Redesigning a minibinder for a STAS domain protein

The target is a STAS domain protein from a mine drainage metagenome.

Target sequence: MDYEIIVDQDSVGTLRCQGRLTLPASGGFATVSDQMKATGCRTWIVDLSGVDFIDSAGMWTLLMMRDVVMQMNGRLTLSGAAGQVAKALRLTRFDDLIGVEP

Starting binder: PSPEERREARRRMANLFKIAERARGSLERVKREQPDIAEEIEELLRELRRAVERARREPVTRRSVERLEEALNEIFLEFILLLFRAARRRRAQ

In silico complex, binder last:
């Protein structure tokens, strides 16, 4: 999985993800979380529009990212989920745990 | 299996141990922060420990890597569902 961090002029961070969010991607979490902390942003959007598959490890990684942001007194929402990703988040009731934007 | 396949399996297993250690820390934190589900979290910690200990006892192969991957994915699913149920109970109060 590839990702990009984009910070706008209002200090809103976007983590744009590409590919598959699965167990191998979970191994990169420490690097991503360190980069998120280094920006100083406390408002985060994880853009899932480029993600074509997610499993339980991917969902756990999203929860860990939210926890990092919450420890900084921030908030994290998800956006752009479609297809299998949107179905997986809906079937596990993941939207009850973390904010999801259309 | 080729020497390249053995090196890849070792690399994958090392990565899984890092993931497992991070998962253990996350579960320990949730256990402290959410005492109402601490017993269920402790069960997940025992499952995680058993899976890691089995993987450490076995030769590192594609098969042993796959077993630990499956165990971790099962633990992560159980964790997500547990958090969802706990959140629902709090909202119903």
């Amino acid at each position: 999985m590839d990702y990009e961090i984009i910070v706008d002029q209002d200090s809103v961070g976007t983590l744009r993800c590409q590919g598959r969010l699965t167990l191998p991607a979970s191994g990169g979490f420490a690097t991503v979380s360190d980069q998120m902390k280094a920006t100083g942003c406390r408002t985060w959007i994880v853009d899932l529009s480029g993600v074509d598959f997610i499993d339980s490890a991917g969902m756990w990684t999203l929860l860990m990212m939210r926890d990092v942001v919450m420890q900084m007194n921030g908030r994290l929402t998800l956006s752009g989920a479609a297809g299998q990703v949107a179905k997986a988040l809906r079937l596990t009731r993941f939207d009850d745990l973390i904010g999801v934007e259309p | 299996p080729s020497p390249e396949e053995r090196r890849e399996a070792r690399r994958r297993m090392a990565n899984l141990f890092k993931i497992a250690e991070r998962a253990r820390g996350s579960l320990e934190r949730v256990k402290r922060e959410q005492p109402d589900i601490a017993e269920e979290i402790e069960e997940l910690l025992r499952e995680l420990r058993r899976a890691v200990e089995r993987a450490r006892r076995e030769p590192v192969t594609r098969r042993s890597v796959e077993r630990l991957e499956e165990a971790l994915n099962e633990i992560f699913l159980e964790f997500i569902l547990l958090l969802f149920r706990a959140a629902r109970r709090r909202r119903a109060q």

The structures and binding effects described here are all inferred by computation, and none has been measured.

What happens when the starting binder takes N15P, L16R and R29M together? Its N15 grazes the target's P24 and G27, L16 rests against target L23, and R29 forms a salt bridge with target D67.

Prediction: The design badly underperforms the start in silico, and the changes are dropped. No reliable bound structure emerges. Proline may disrupt the first helix and arginine is a poor partner for leucine, but the effects cannot be separated.

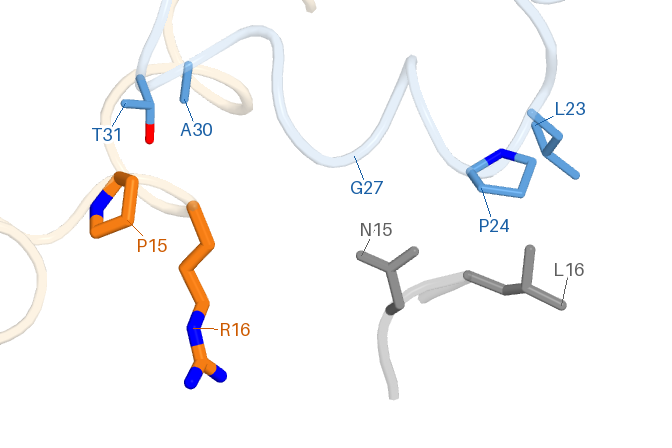
N15P and L16R laid onto the starting pose near target L23, P24 and G27, with old side chains gray, new ones orange and target residues blue. The close-ups each come from a single predicted structure, whose polar contacts are dashed; some don't hold up in repeat predictions, and the text doesn't count them.

What does N73A do? In the binder's third helix, N73 hydrogen bonds to target S56 through both side chain and backbone.

Prediction: Predicted affinity falls, so N73 stays. Alanine only brushes target S56, and both bonds disappear. The position appears to need a side chain that can hydrogen bond.

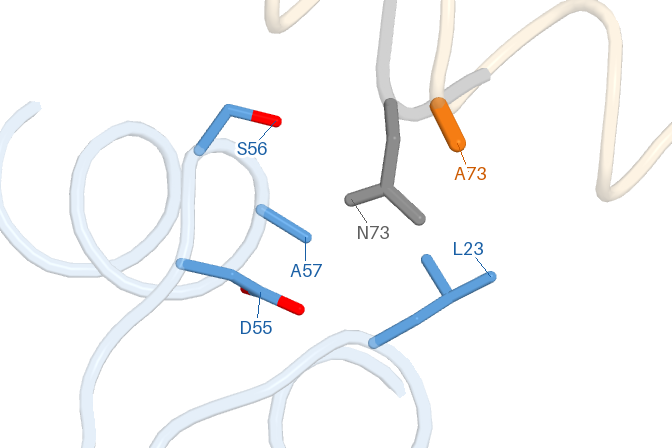
N73A beside target D55, S56 and A57.

How does R91Y fare? Near the binder's C-terminus, R91 makes a salt bridge with target D96.

Prediction: It underperforms the start in silico. Tyrosine finds no lasting partner on the target, so the design probably pays for giving up a charge pair.

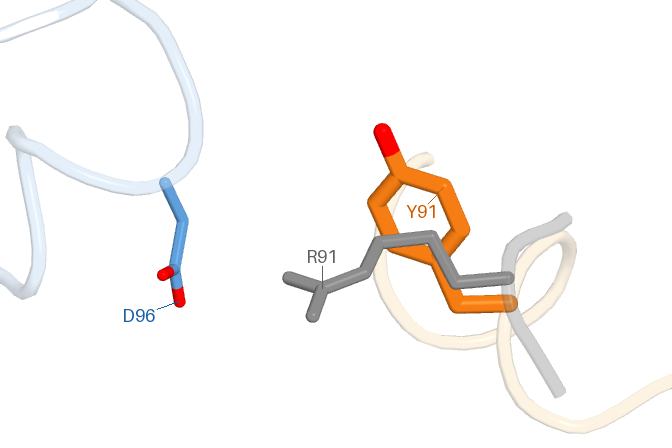
R91Y near target D96.

What about S26Q in the binder's first helix, where serine only just reaches target W60?

Prediction: Predicted affinity rises, and this becomes the best design so far. Glutamine lies against target W60, suggesting that its extra length spans a gap that serine leaves open.

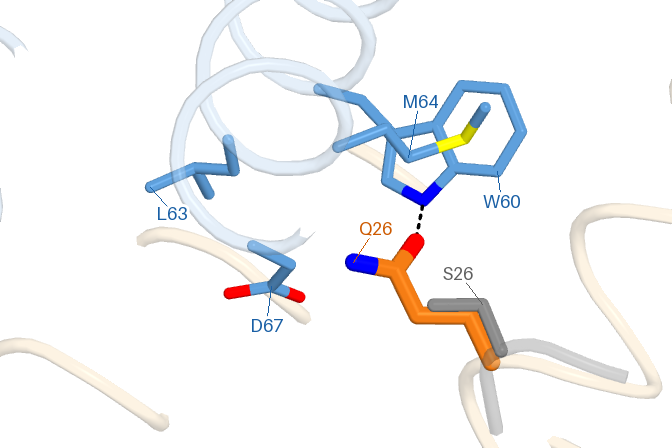
Binder S26Q with target W60, L63, M64 and D67.

With Q26 in place, what comes of adding L72P, L77H and I80V? Binder L72 skims target L23, L77 lightly meets target S56 and T92, and I80 sits against target S56 and M59.

Prediction: Predicted affinity falls steeply, and none of the three is kept. The binder cannot be placed reliably on the target. A proline inside the third helix is a plausible cause, though the other changes may contribute.

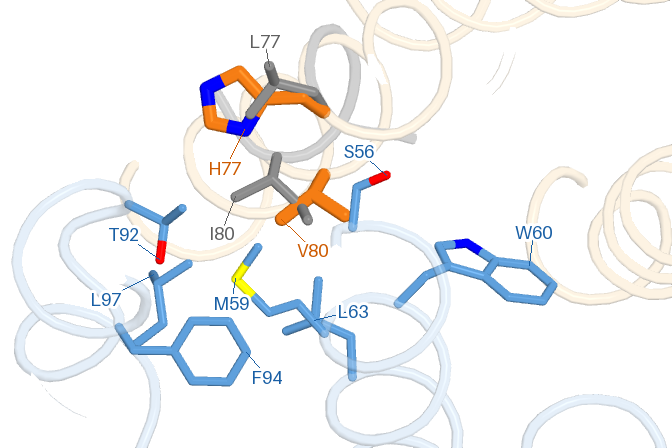
I80V and L77H near target S56, M59, T92 and F94.

How does the binder respond to F76W? Its F76 ring nestles against target S56, A57 and W60.

Prediction: The variant underperforms the best design so far by a wide margin in silico. There is no dependable complex to inspect, but the larger ring may not fit the space that phenylalanine fills.

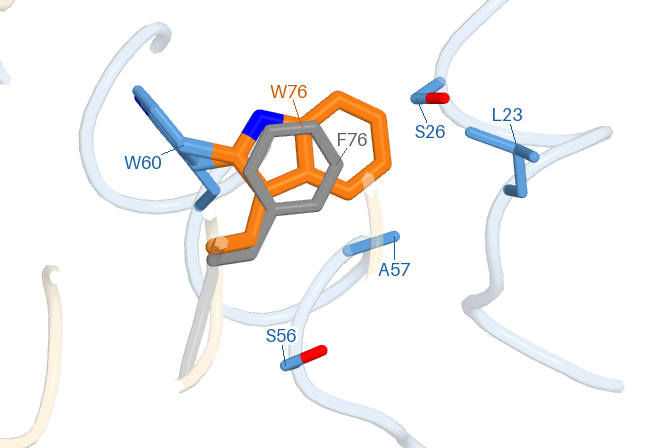
F76W beside target S56, A57 and W60.

What does F84V do further along that helix? Binder F84 leans on target R93 and D96.

Prediction: Predicted affinity rises sharply, and V84 joins Q26 in the best design so far. Valine contacts target R93 and L97, while binder L81 now reaches target T92 and binder R88 settles against target R93 and D96. Removing the bulky ring likely lets this end of the helix sit more snugly.

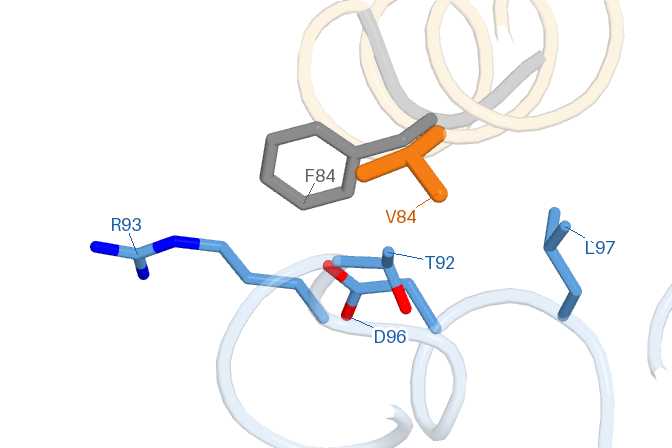
F84V among target T92, R93, D96 and L97.

What follows from L77R? Binder L77 has only glancing contact with target S56 and T92.

Prediction: Predicted affinity holds about level, and L77 stays. Arginine merely grazes target S56, suggesting a peripheral position. Elsewhere, binder N15 gains hydrogen bonds to the target backbone while other first-helix contacts are lost.

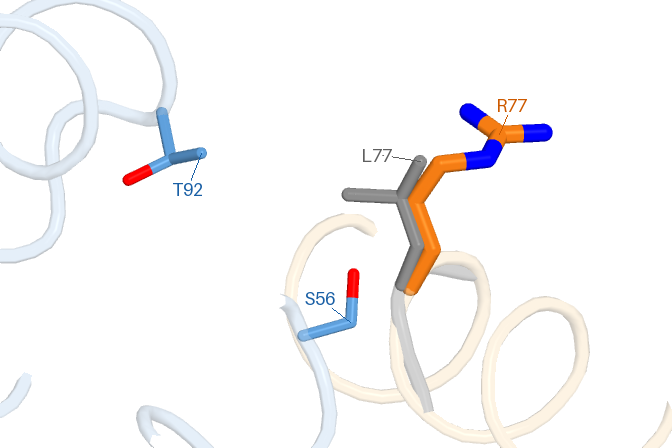
L77R near target S56 and T92.

How do I80L, V84Q and A87L fare together? Binder I80 contacts target S56, M59 and F94, V84 meets target R93 and L97, and A87 just reaches target D96 and L97.

Prediction: The trio underperforms in silico and is set aside. L80 adds target L63, Q84 hydrogen bonds to the backbone of target T92 and R93, and L87 rests on target D96. However, binder L81 and R88 lose their packing with target T92 and D96, respectively. The added bulk may undo the close fit gained with valine, though no single change can be blamed.

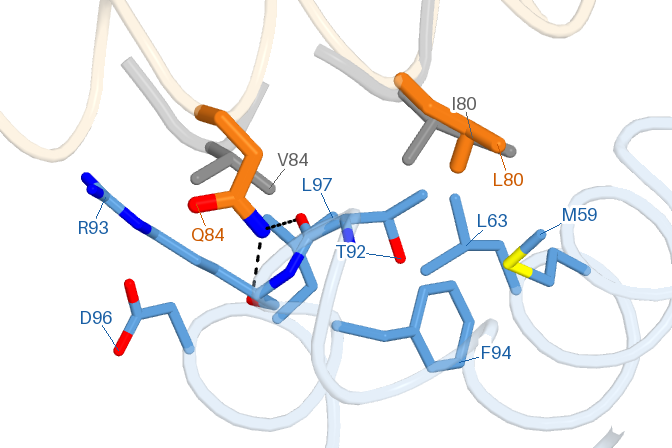
I80L and V84Q with target M59, L63, T92, R93 and F94.

What about A23K, F76I and F79L? All three original binder residues touch target W60, and F76 also meets target S56 and A57.

Prediction: Predicted affinity falls. The replacements keep those partners and binder L83 also reaches W60, but the first helix loses contacts, including a hydrogen bond from Q26 to target D67. Aliphatic side chains may cover the tryptophan less well than aromatic rings, or lysine may be unwelcome beside it.

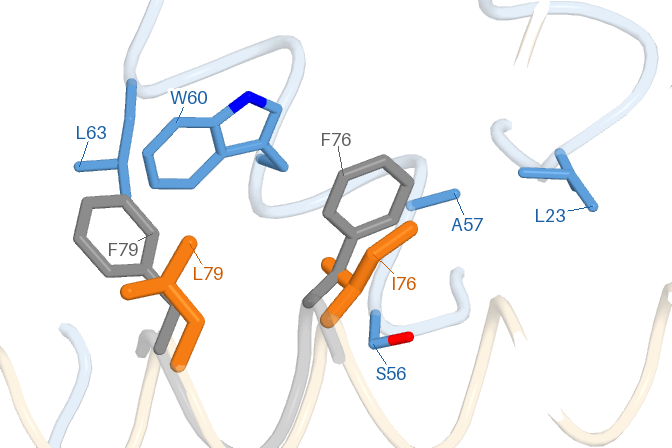
F76I and F79L around target W60, with S56 and A57 nearby.

What does N15F bring? In the best design so far, binder N15 sits at the fringe of target P24 and G27.

Prediction: The two designs perform about equally in silico, so N15 remains. Phenylalanine lies against target L23, P24 and G27, and the contacts do not explain why this brings no gain.

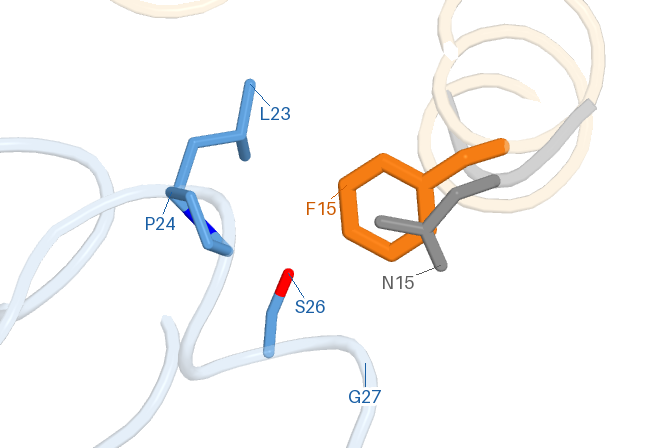
N15F beside target L23, P24 and G27.

How does L83Y turn out? Binder L83 makes a hydrophobic contact with target L97.

Prediction: With tyrosine, predicted affinity falls. It still touches target L97, so the contacts offer no clear cause. Its size or polar hydroxyl may suit this spot less well than leucine does.

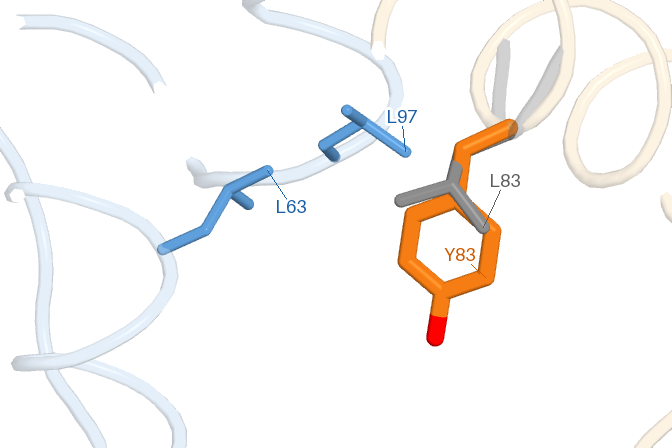
L83Y near target L63 and L97.

What happens with R22L, N73Q and A87V? Binder R22 hydrogen bonds to the backbone of target S26 and touches target F29. N73 bonds to target S56 and the A57 backbone, while A87 skims target D96 and L97.

Prediction: This design outperforms the best so far in silico, and all three changes carry forward. L22 tucks against target W60 and M64, Q73 adds a hydrogen bond to target D55, and V87 remains marginal. Binder N15 also gains bonds to the backbone of target P24 and S26. Both hydrophobic packing and hydrogen bonding could contribute.

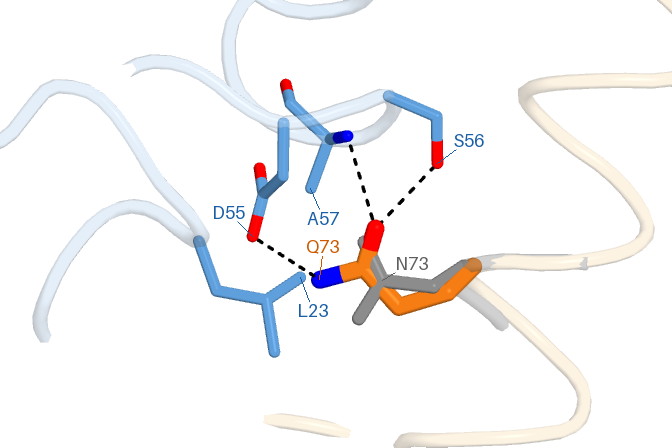
N73Q with target D55, S56 and A57.

What is the effect of R29K, at the binder arginine that pairs with target D67?

Prediction: Predicted affinity is essentially unchanged, and R29 stays. Lysine gives up the salt bridge and only brushes target Q71, so that bridge seems to add little here.

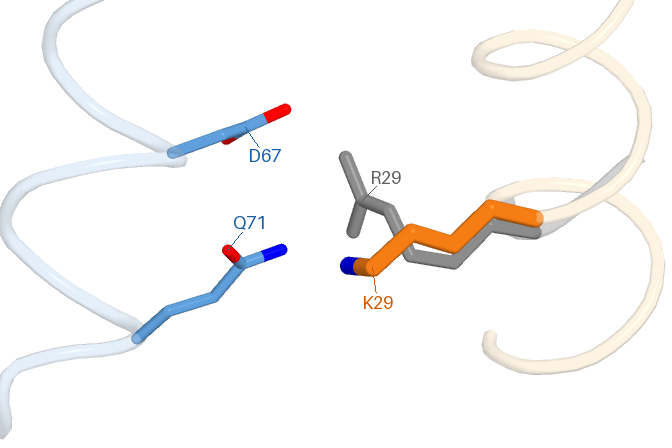
R29K near target D67 and Q71.

And R88Q? Binder R88 forms a salt bridge with target D96 and also lies near the positive charge of target R93.

Prediction: It roughly ties in silico and is not adopted. Glutamine hydrogen bonds to target D96. Removing the charge may sacrifice an attraction and relieve a repulsion in similar measure.

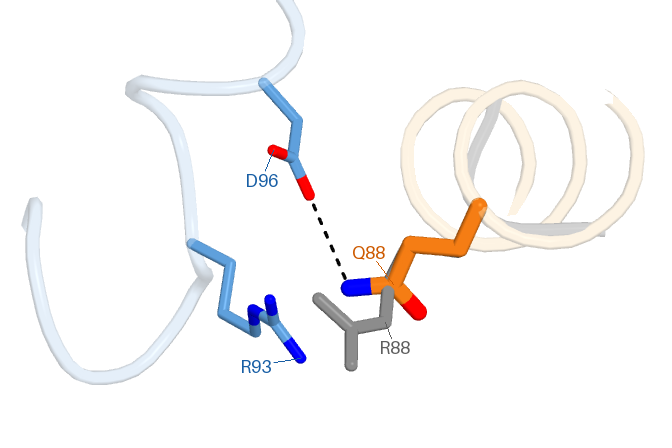
R88Q with target R93 and D96.

What does A23V do, where the binder's alanine sits against target W60?

Prediction: Predicted affinity hardly moves, leaving A23 in place. Valine keeps the contact, but binder F79 loses its own with W60, so the extra bulk may simply trade one contact for another.

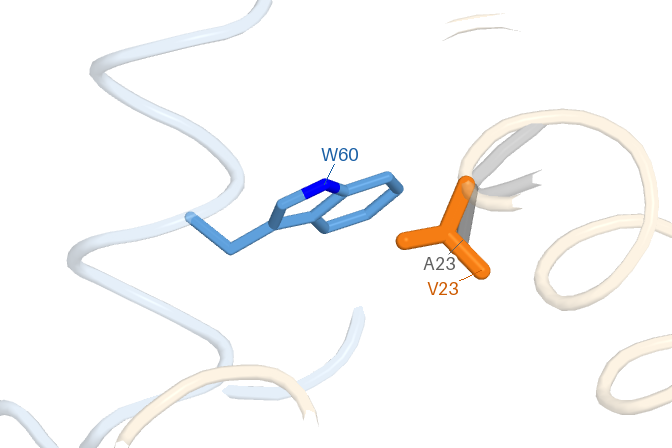
A23V beside target W60.

What if Q73N restores the original residue? Binder Q73 hydrogen bonds to target D55, S56 and the A57 backbone.

Prediction: The reversal performs about the same in silico, and Q73 is retained. Asparagine keeps the bonds to target S56 and A57, while the D55 bond and binder N15's bonds vanish. This suggests that the earlier gain owes more to R22L or A87V, with L22 the likelier source given its contacts.

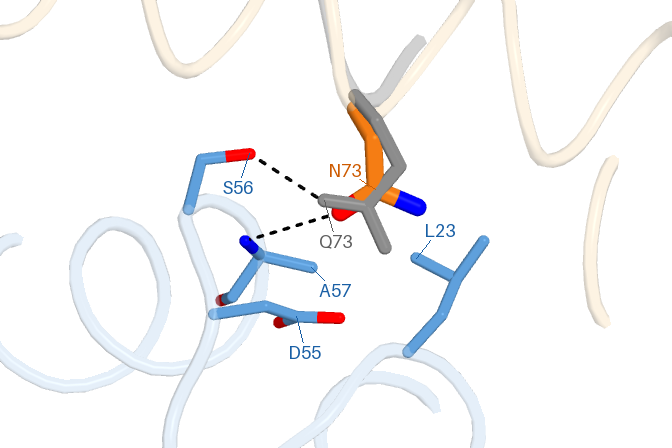
Q73N beside target D55, S56 and A57.

How does F76N fare? The binder's phenylalanine still lies against target S56, A57 and W60.

Prediction: Predicted affinity falls a long way. Asparagine touches the same residues, but a small polar amide probably cannot replace the ring's hydrophobic surface. Binder N15 also loses its bonds to the target loop.

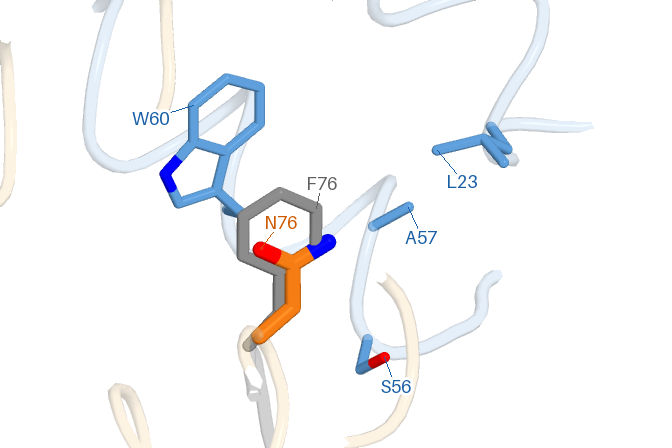
F76N with target S56, A57 and W60.

What comes of N15M? Binder N15 now hydrogen bonds to the backbone of target P24 and S26 and rests against the latter.

Prediction: Predicted affinity stays about where it is, and the change is not kept. Methionine trades those bonds for contact with target G27, and nearby packing shifts. As with N15F, the position looks tolerant.

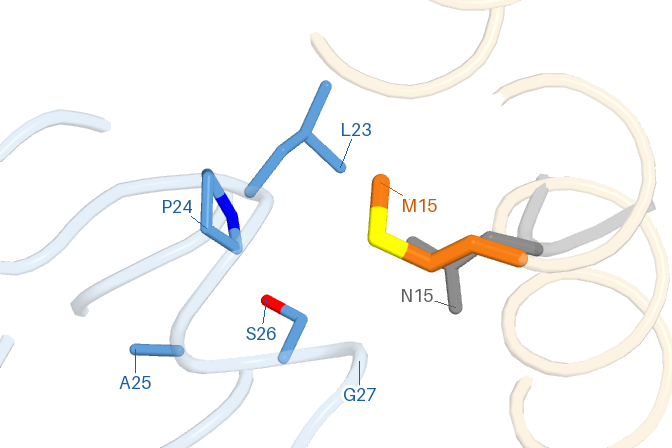
N15M beside target P24, S26 and G27.

The best design overall carries R22L, S26Q, N73Q, F84V and A87V. It far outperforms the start in silico, and its interface is modelled with confidence.

Final binder: PSPEERREARRRMANLFKIAELARGQLERVKREQPDIAEEIEELLRELRRAVERARREPVTRRSVERLEEALQEIFLEFILLLVRAVRRRRAQ

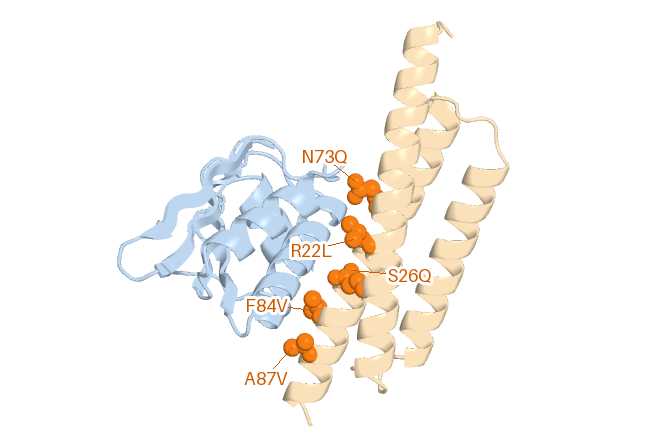
The final complex, with the target pale blue, the binder pale orange and side chains that differ from the start as orange spheres.

For this target, the predictions favor a binder that surrounds target W60 using two helices. Binder I19, L22, A23, F76 and F79 provide the hydrophobic surface, with phenylalanine strongly preferred at 76 over tryptophan or asparagine. Glutamine is favored over serine at binder position 26, where in the final model it hydrogen bonds to target W60 and D67. Position 73 wants an amide, either asparagine or glutamine, to bond with target S56 and A57.

Further along the binder's third helix, the predictions favor modest hydrophobic side chains: valine at 84 against target R93 and L97, and leucine at 83 against L97. Arginine at 91, paired with target D96, is worth keeping, whereas the salt bridges from binder positions 29 and 88 each appear dispensable, and positions 15 and 77 allow some variety. The predictions argue against aromatic residues at 83, 84 and 91 and against alanine at 73. Prolines within the helices are probably best avoided too, although they appear here only alongside other changes.